# Fitting an antibody to a mixed surface on a ParE-like toxin

A surface that mixes charged and nonpolar groups is awkward to bind. Covering its hydrocarbon also strips water from nearby charges and backbone groups, which then need replacement partners. The site considered here, on a ParE-like toxin from a bacterial type II toxin-antitoxin system, poses this problem across strands, loops and helices. The binder is an antibody Fv, numbered sequentially along each chain. All structures and outcomes come from computed assessments of the interface, with no experimental measurement.

Target sequence: MRLLETAKFQRLRKRLKDRQEHDALKEAVLRILEDPSAGKKLKGEFKDLLSYRFQVRGRARRLIYKRDGDTITLLSFGPRQGVYK

Starting design: VH: DVQLQESGPSLVKPSQTLSLTCSVTGDSIKGKDWSWIRKFPGNRLEYMGFVMSNGSTIYNPSLKSRISITRDTSKNQYYLDLNSVTTEDTATYYCANLARGYWGQGTLVTVSA VL: DIVLTQSPATLSVTPGNSVSLSCRASQSIRFFLHWYQQKSHESPRLLIKYASILASGIPSRFSGSGSGTDFTLSINSVETEDFGMYFCQQSLTPLATFGGGTKLEIK

Backbone model:
């Protein structure tokens, strides 16, 4: 899969300072690249987006993405609250 | 199994247009991204550009207005046109889908008077 | 453009020994680095995806490591069919760039 990141995603990723958060995000991204259908389709105004659940030290996080053909676009990640654009 | 096969002339004169066809078997080209890549003498690889699943194209700026990549989904083919060639365009040309790791066998095109 | 520099240009090895091939990027490409093998008169063959993921059908003697700017392809106990060209490719940008290659040859 080809991977793209939005400007928002890049800012969120660059603000991560904890190694365990970086490693967890990397693993989540790799899972999606190997299986683009691993996320759950969102409903309502976000119906074209998918949400992949992952954890950092037992705390829940979401990775929000979309797929267009051979391309996956990463939009946001974080705790469930405020993860949407 | 997915196979990509380049076809077209092996010799092109300077200032002419180089035109190549990629025929894809074993999978549909619809909904996928398809690329042209060339390998110069001395093993340097250059990514020329690709056509996206929605039909949009992205081209290497070094090739600018000389390059055109198009497709015909009914024939399961996509194409390269490279205008105004010079001897510096002599290379082995590959069709490819890098997202899936598919490559054609490559075809050597020599640009010579 | 992101420049990928591979070293060494040529690597001579006796079958059964292990080797490591280097690819260095001119700026961080995070984990968006892929490795290919190309033998004479053959299509390039994807070996490693995203720095460390073994591609389908590739023997486990191949492995990849690294992130950022410094990446390594390792071949544990080289076999005679492993001789040929190896090159890296980055996918951080929409237009990929490639390393200059390492030729793996029999010593």
């Amino acid at each position: 899969m080809r991977l793209l990141e939005t400007a928002k995603f890049q800012r969120l990723r660059k603000r991560l300072k904890d190694r365990q958060e970086h490693d967890a995000l990397k693993e989540a991204v790799l899972r999606i690249l190997e299986d683009p259908s691993a996320g759950k389709k969102l409903k309502g105004e976000f119906k074209d987006l998918l949400s992949y659940r992952f954890q950092v030290r037992g705390r829940a996080r979401r990775l929000i993405y979309k797929r267009d053909g051979d391309t996956i676009t990463l939009l946001s990640f974080g705790p469930r609250q405020g993860v949407y654009k | 199994d997915v196979q990509l096969q380049e076809s077209g002339p092996s010799l092109v004169k300077p200032s002419q247009t180089l035109s190549l066809t990629c025929s894809v078997t074993g999978d549909s080209i619809k909904g996928k991204d398809w690329s042209w890549i060339r390998k110069f003498p001395g093993n340097r690889l250059e990514y020329m550009g690709f056509v996206m699943s929605n039909g949009s194209t992205i081209y290497n700026p070094s090739l600018k207005s000389r390059i055109s990549i198009t497709r015909d989904t009914s024939k399961n083919q996509y194409y390269l046109d490279l205008n105004s060639v010079t001897t510096e365009d002599t290379a082995t040309y590959y069709c490819a889908n890098l997202a899936r790791g598919y490559w054609g066998q490559g075809t050597l095109v020599t640009v010579s008077a | 453009d992101i420049v990928l520099t591979q070293s060494p240009a040529t690597l001579s090895v006796t079958p059964g020994n292990s080797v490591s091939l280097s690819c260095r990027a001119s700026q961080s490409i995070r984990f968006f680095l892929h490795w290919y093998q190309q033998k004479s008169h053959e299509s390039p063959r994807l070996l490693i995806k995203y720095a460390s993921i073994l591609a389908s059908g590739i023997p486990s003697r191949f492995s990849g490591s690294g992130s950022g700017t410094d990446f390594t392809l390792s071949i544990n106990s080289v076999e005679t069919e492993d001789f040929g060209m190896y090159f890296c490719q980055q996918s951080l940008t929409p237009l990929a760039t490639f390393g200059g290659g390492t030729k793996l040859e029999i010593k």

Initially, the heavy chain faces target R2 and the loop around D70, while the light chain covers L3, E5 and the helices. Each design is compared with the parent, the best design so far.

## Heavy-chain S53H+R100H and light-chain Y50I+P94E

These swaps together rank lower than the parent. There, heavy-chain R100 forms a salt bridge with target D70, and light-chain Y50 hydrogen-bonds to the M1 backbone beside L30 and L33. Isoleucine lacks that hydroxyl, but the variant cannot be placed reliably, so the cause remains open.

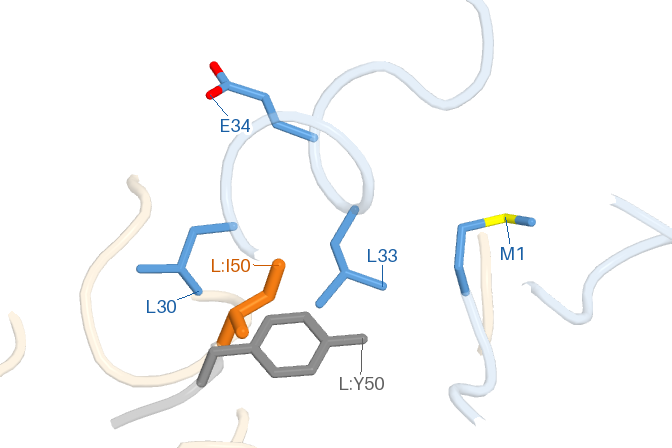
Light-chain Y50I near target M1, L30 and L33, with the old side chain gray, the new one orange and target residues blue. Here and below, any dashes link polar atoms that lie close in one sampled model; the text counts only contacts that most of the models share.

## Heavy-chain F50L

This design scores about level with the parent and is not kept. The phenylalanine rests against target R2, whereas leucine makes no lasting contact, suggesting that the ring contributes little.

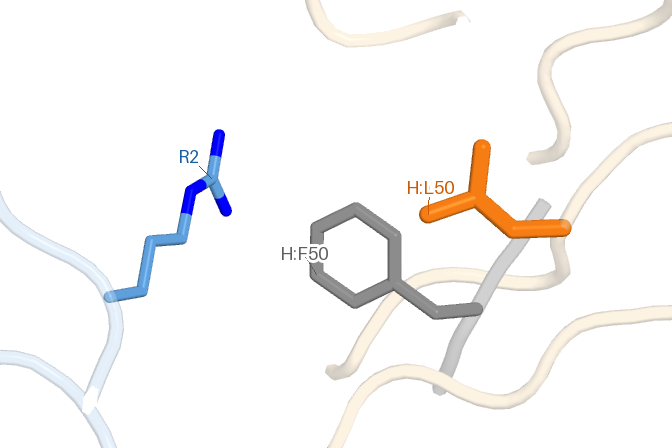
Heavy-chain F50L beside target R2.

## Heavy-chain G31Q+K32N+F50D and light-chain P94R

The predicted effect is strongly negative. In the parent, heavy-chain G31 and K32 adjoin target D70, while heavy-chain F50 and light-chain P94 flank R2. No trustworthy binding arrangement emerges for the variant, and no individual swap can be blamed.

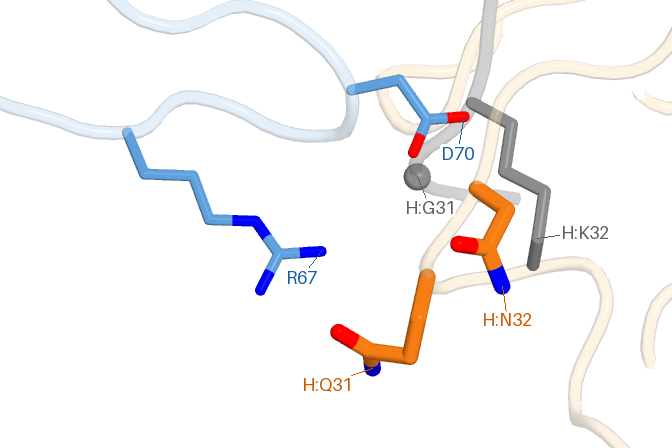
Heavy-chain K32N and G31Q near target R67 and D70.

## Heavy-chain D33I+N54D and light-chain R30S+F31N

This combination scores far below the parent. It removes the salt bridges from heavy-chain D33 to target R2 and from light-chain R30 to E5, along with the light-chain F31 ring covering K26 and L30. Disrupting both sides of the site may be too costly, although the new contacts cannot be resolved.

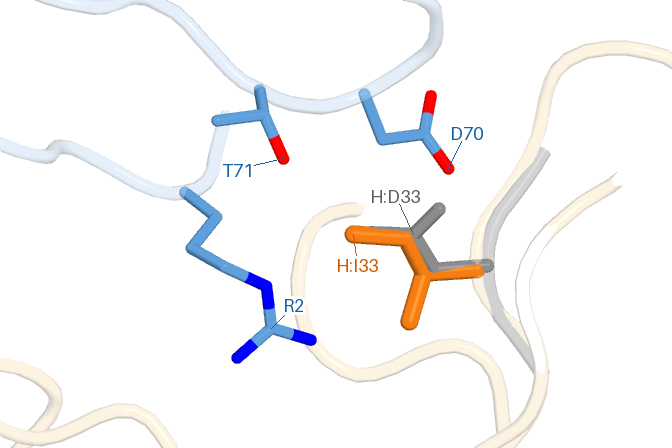
Heavy-chain D33I, laid onto the parent's pose, with target R2, D70 and T71.

## Heavy-chain G31A

Predicted affinity is essentially unchanged, and the parent stays. Both glycine and alanine only graze target G69 and D70, so the added methyl group seems to find nothing to grip.

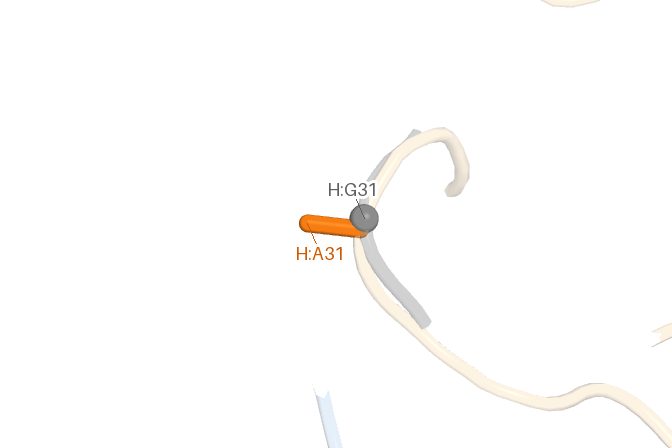
Heavy-chain G31A, with no target residue close enough to be drawn.

## Light-chain R30W

This swap ranks higher and becomes the parent. Arginine pairs with target E5 but also sits near the similarly charged R13. Tryptophan gives up the salt bridge, lies against F9, R13, H22, L25 and K26, and hydrogen-bonds to H22. The likely benefit is a broad ring that covers the helices, including the hydrocarbon stems of their basic residues, without repelling them.

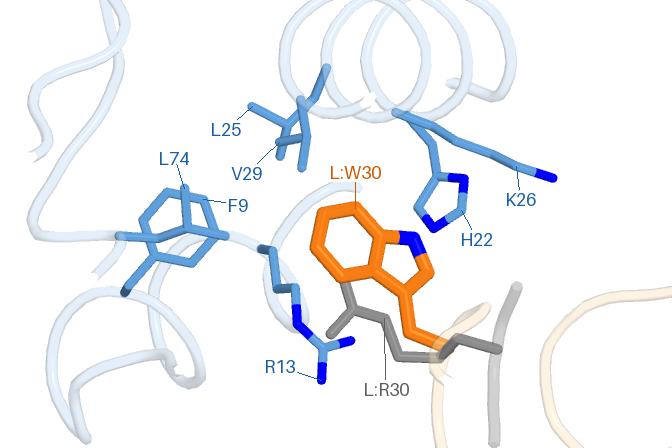
Light-chain R30W among target F9, R13, H22, L25 and K26.

## Heavy-chain G31K+D33E+F50L and light-chain S91N

Predicted affinity is lower with this set. Heavy-chain E33 retains the salt bridge to target R2 but loses aspartate's hydrogen bond to T71, and L50 only brushes R2. The new lysine and asparagine add little contact, and light-chain W30 loses its packing against H22. Keeping the charge pair thus appears insufficient to offset the other changes.

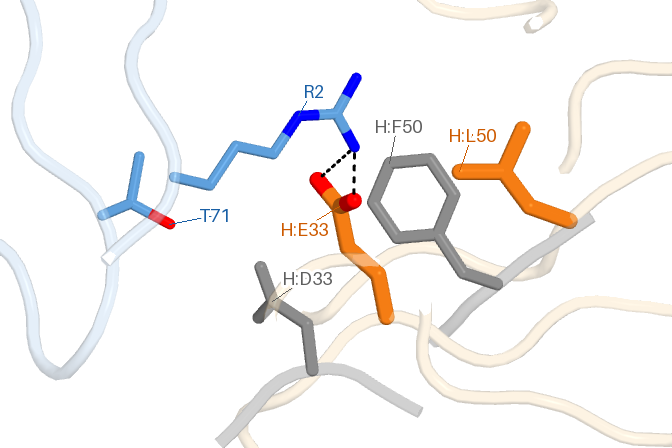
Heavy-chain D33E and F50L near target R2 and T71.

## Heavy-chain D33S+F50D and light-chain S91G+L92T

The predicted effect is positive, and all these swaps pass into the new parent. The salt bridge to target R2 moves from heavy-chain position 33 to D50, while S33 hydrogen-bonds to D70 and T71. This plausibly keeps R2 paired while moving an acid away from the acidic D70. Heavy-chain S53 gains a hydrogen bond to the D68 backbone, though R100 loses its salt bridge to D70.

Light-chain T92 forms a backbone-to-backbone hydrogen bond with target E5, where leucine merely makes contact, and G91 remains marginal. The credit belongs to the group, especially as F50D also appears in an earlier, unfavorable combination.

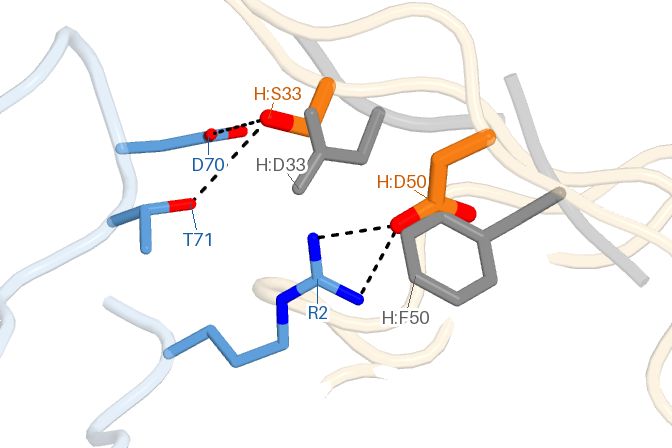
Heavy-chain D33S and F50D with target R2, D70 and T71.

## Light-chain T93F

This design scores below the parent. Threonine skims target L4 and phenylalanine skims E5, so the larger side chain buys little. Meanwhile, light-chain T92 loses its backbone bond to E5 and P94 leaves L4, suggesting that the ring unsettles the loop's fit along the strand.

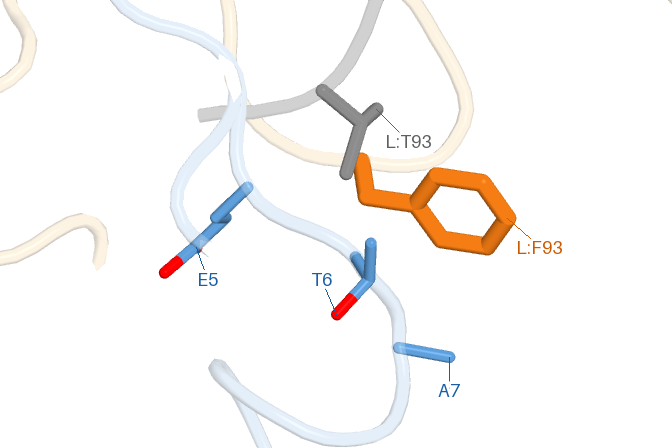
Light-chain T93F near target E5, T6 and A7, with the old binder laid onto the new pose.

## Light-chain W30Y

Tyrosine ranks higher and is carried forward. It gives up tryptophan's contacts with target F9 and V29 but still lies against R13, H22, L25 and K26, now hydrogen-bonding to the backbone of H22 and K26. A ring with a well-placed hydroxyl may suit this spot better than greater bulk. Other contacts also change: light-chain Q27 gains a hydrogen bond to K14, while heavy-chain S33 and A99 lose theirs to T71 and M1, respectively.

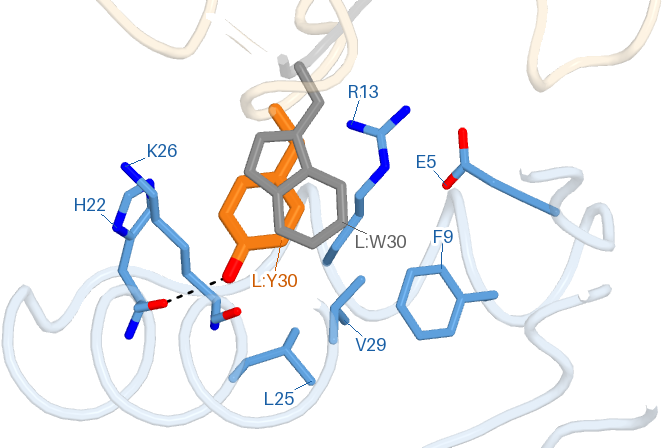
Light-chain W30Y among target F9, R13, H22, L25, K26 and V29.

## Light-chain I29V+Y30S+F31S+T92N

Predicted affinity is much lower here. The serines remove the neighboring rings that cover the target helices, and asparagine replaces a threonine fitted against L3, L4 and E5. Lost aromatic coverage is a reasonable suspect, but the modelled complex is too uncertain to confirm it.

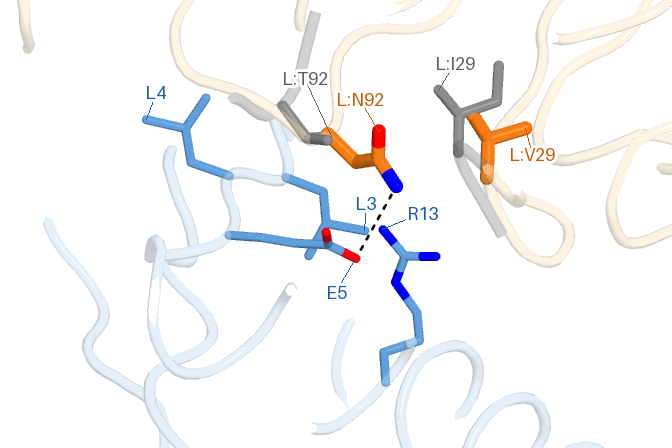
Light-chain T92N and I29V near target L3, L4, E5 and R13.

## Light-chain F31E

This single swap ranks far lower. Phenylalanine spans target K26, V29 and L30. Glutamate forms a salt bridge with K26 but abandons the other residues, and light-chain Y30 loses its bonds to the target backbone. An exposed ion pair apparently cannot repay the loss of this nonpolar cover.

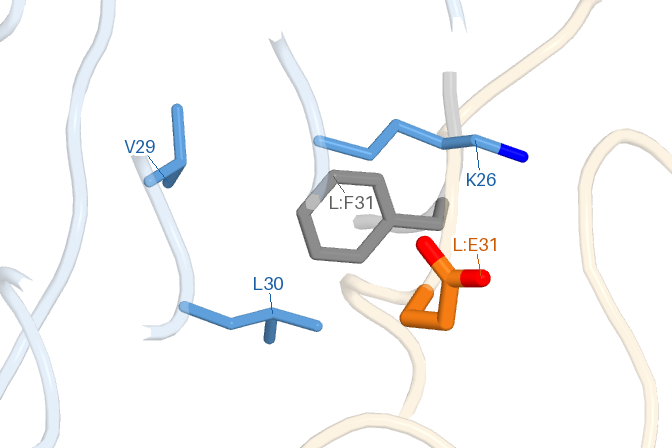
Light-chain F31E beside target K26, V29 and L30.

## Heavy-chain A99I and light-chain S28R+Y50F+I53V

Together these score far below the parent. Heavy-chain A99 nestles against target M1, R2 and D70, whereas isoleucine hardly reaches M1. Light-chain F50 lacks tyrosine's hydrogen bonds to the M1 and L3 backbone, and neither R28 nor V53 holds a contact. The binder shifts, losing the heavy-chain D50 salt bridge to R2 and the N97 bond to D70. Crowding and the missing hydroxyl may both contribute.

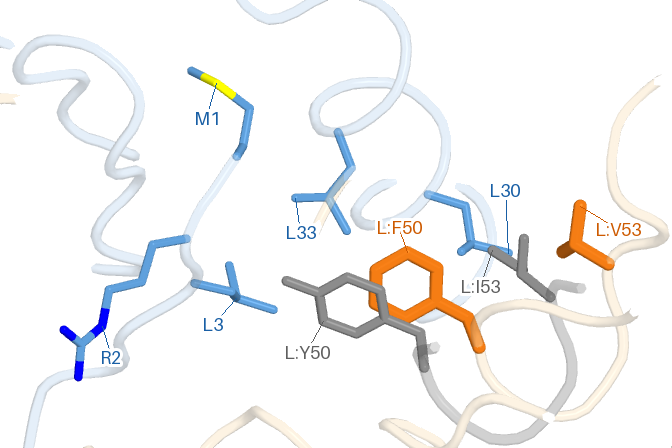
Light-chain Y50F and I53V near target M1, L3, L30 and L33.

## Heavy-chain G31E

The predicted effect is neutral, so glycine is retained. Either residue hydrogen-bonds to target D70 through backbone atoms alone, which probably explains why the side chain matters so little.

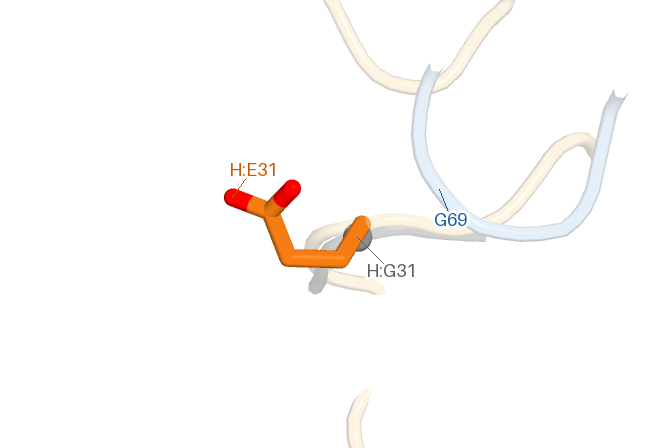
Heavy-chain G31E near target G69.

## Light-chain F32L

Leucine gives a much lower predicted affinity. Phenylalanine contacts both target L3 and E5, while leucine keeps only L3. Light-chain Y50 also loses its hydrogen bond to the L3 backbone, so the ring may help seat its neighbors against the strand.

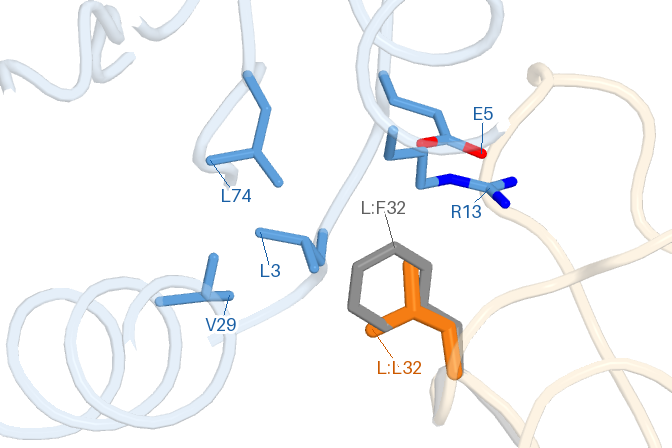
Light-chain F32L among target L3, E5, R13, V29 and L74.

## Heavy-chain K32P+S53D+A99L and light-chain I53M

This design ranks far lower than the parent. Heavy-chain P32 still touches target D70, and light-chain M53 settles against L30. However, heavy-chain D53 loses serine's bond to the D68 backbone and brings negative charge near D70. L99 keeps only the M1 contact, and N97 again releases D70. The resemblance to the A99I design hints at limited room, although neither swap is tested alone.

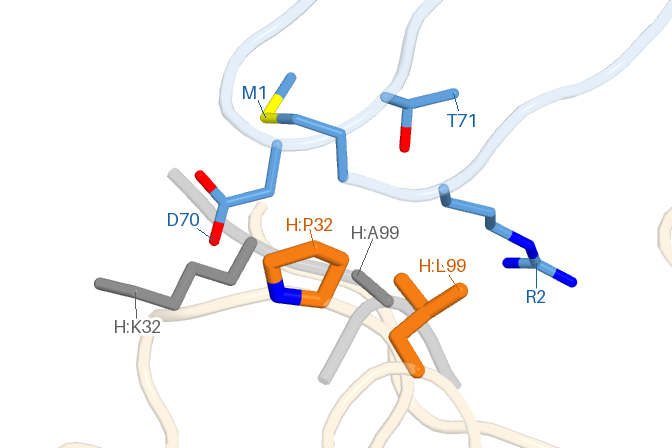
Heavy-chain A99L and K32P with target M1, R2, D70 and T71.

## Light-chain F32W

The predicted effect of tryptophan is strongly negative. It keeps target L3 and reaches V29 and L74, yet, like leucine, loses the E5 contact and costs light-chain Y50 its bond to the L3 backbone. Since smaller and larger replacements share these losses, shape seems to matter more than added surface.

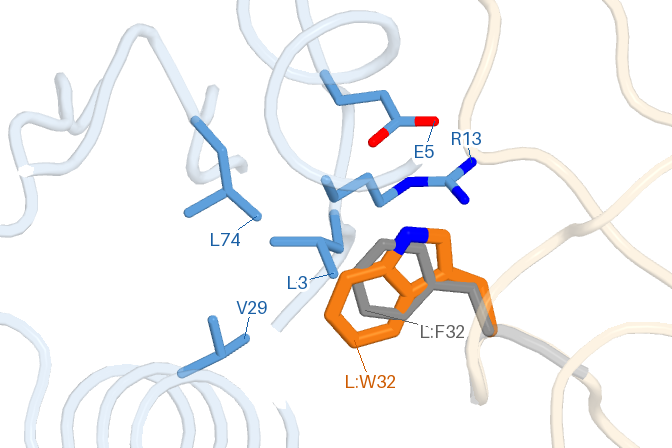
Light-chain F32W among target L3, E5, R13, V29 and L74.

## The resulting design

The best design carries heavy-chain D33S+F50D and light-chain R30Y+S91G+L92T. It ranks far higher than the start, and its interface is modelled with confidence.

Final design: VH: DVQLQESGPSLVKPSQTLSLTCSVTGDSIKGKSWSWIRKFPGNRLEYMGDVMSNGSTIYNPSLKSRISITRDTSKNQYYLDLNSVTTEDTATYYCANLARGYWGQGTLVTVSA VL: DIVLTQSPATLSVTPGNSVSLSCRASQSIYFFLHWYQQKSHESPRLLIKYASILASGIPSRFSGSGSGTDFTLSINSVETEDFGMYFCQQGTTPLATFGGGTKLEIK

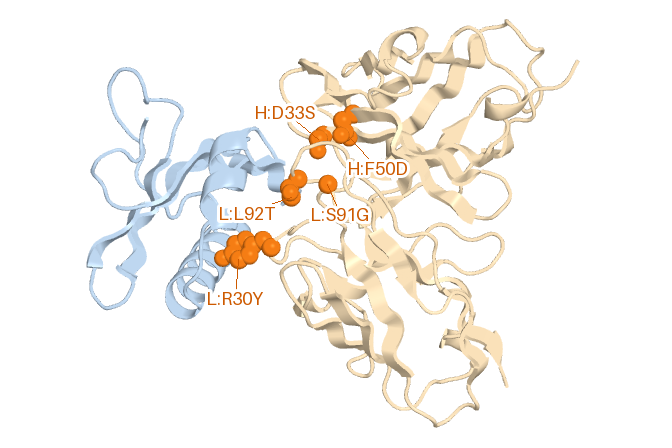
The final complex, with the target pale blue, the binder pale orange and side chains that differ from the start as orange spheres.

## What this target wants from a binder

On the helices, the predictions favor aromatic residues: tyrosine at light-chain 30, combining coverage with backbone hydrogen bonds, and phenylalanine at 31, over target K26, V29 and L30. Along the first strand, they favor phenylalanine at light-chain 32 against L3 and E5. Light-chain Y50 and T92 add hydrogen bonds to the target backbone, although their evidence comes only from combined swaps.

With the same caveat, the preferred heavy chain places an acid at 50 to pair with target R2, neutral polar residues at 33, 53 and 97 around D68 and D70, and a small residue at 99. Heavy-chain 31 tolerates alanine or glutamate without predicted gain.

The predictions argue against arginine at light-chain 30 beside target R13, glutamate at 31, leucine or tryptophan at 32, and phenylalanine at 93. Across this site, they favor preserving close fit and backbone hydrogen bonds over adding charge or bulk at their expense.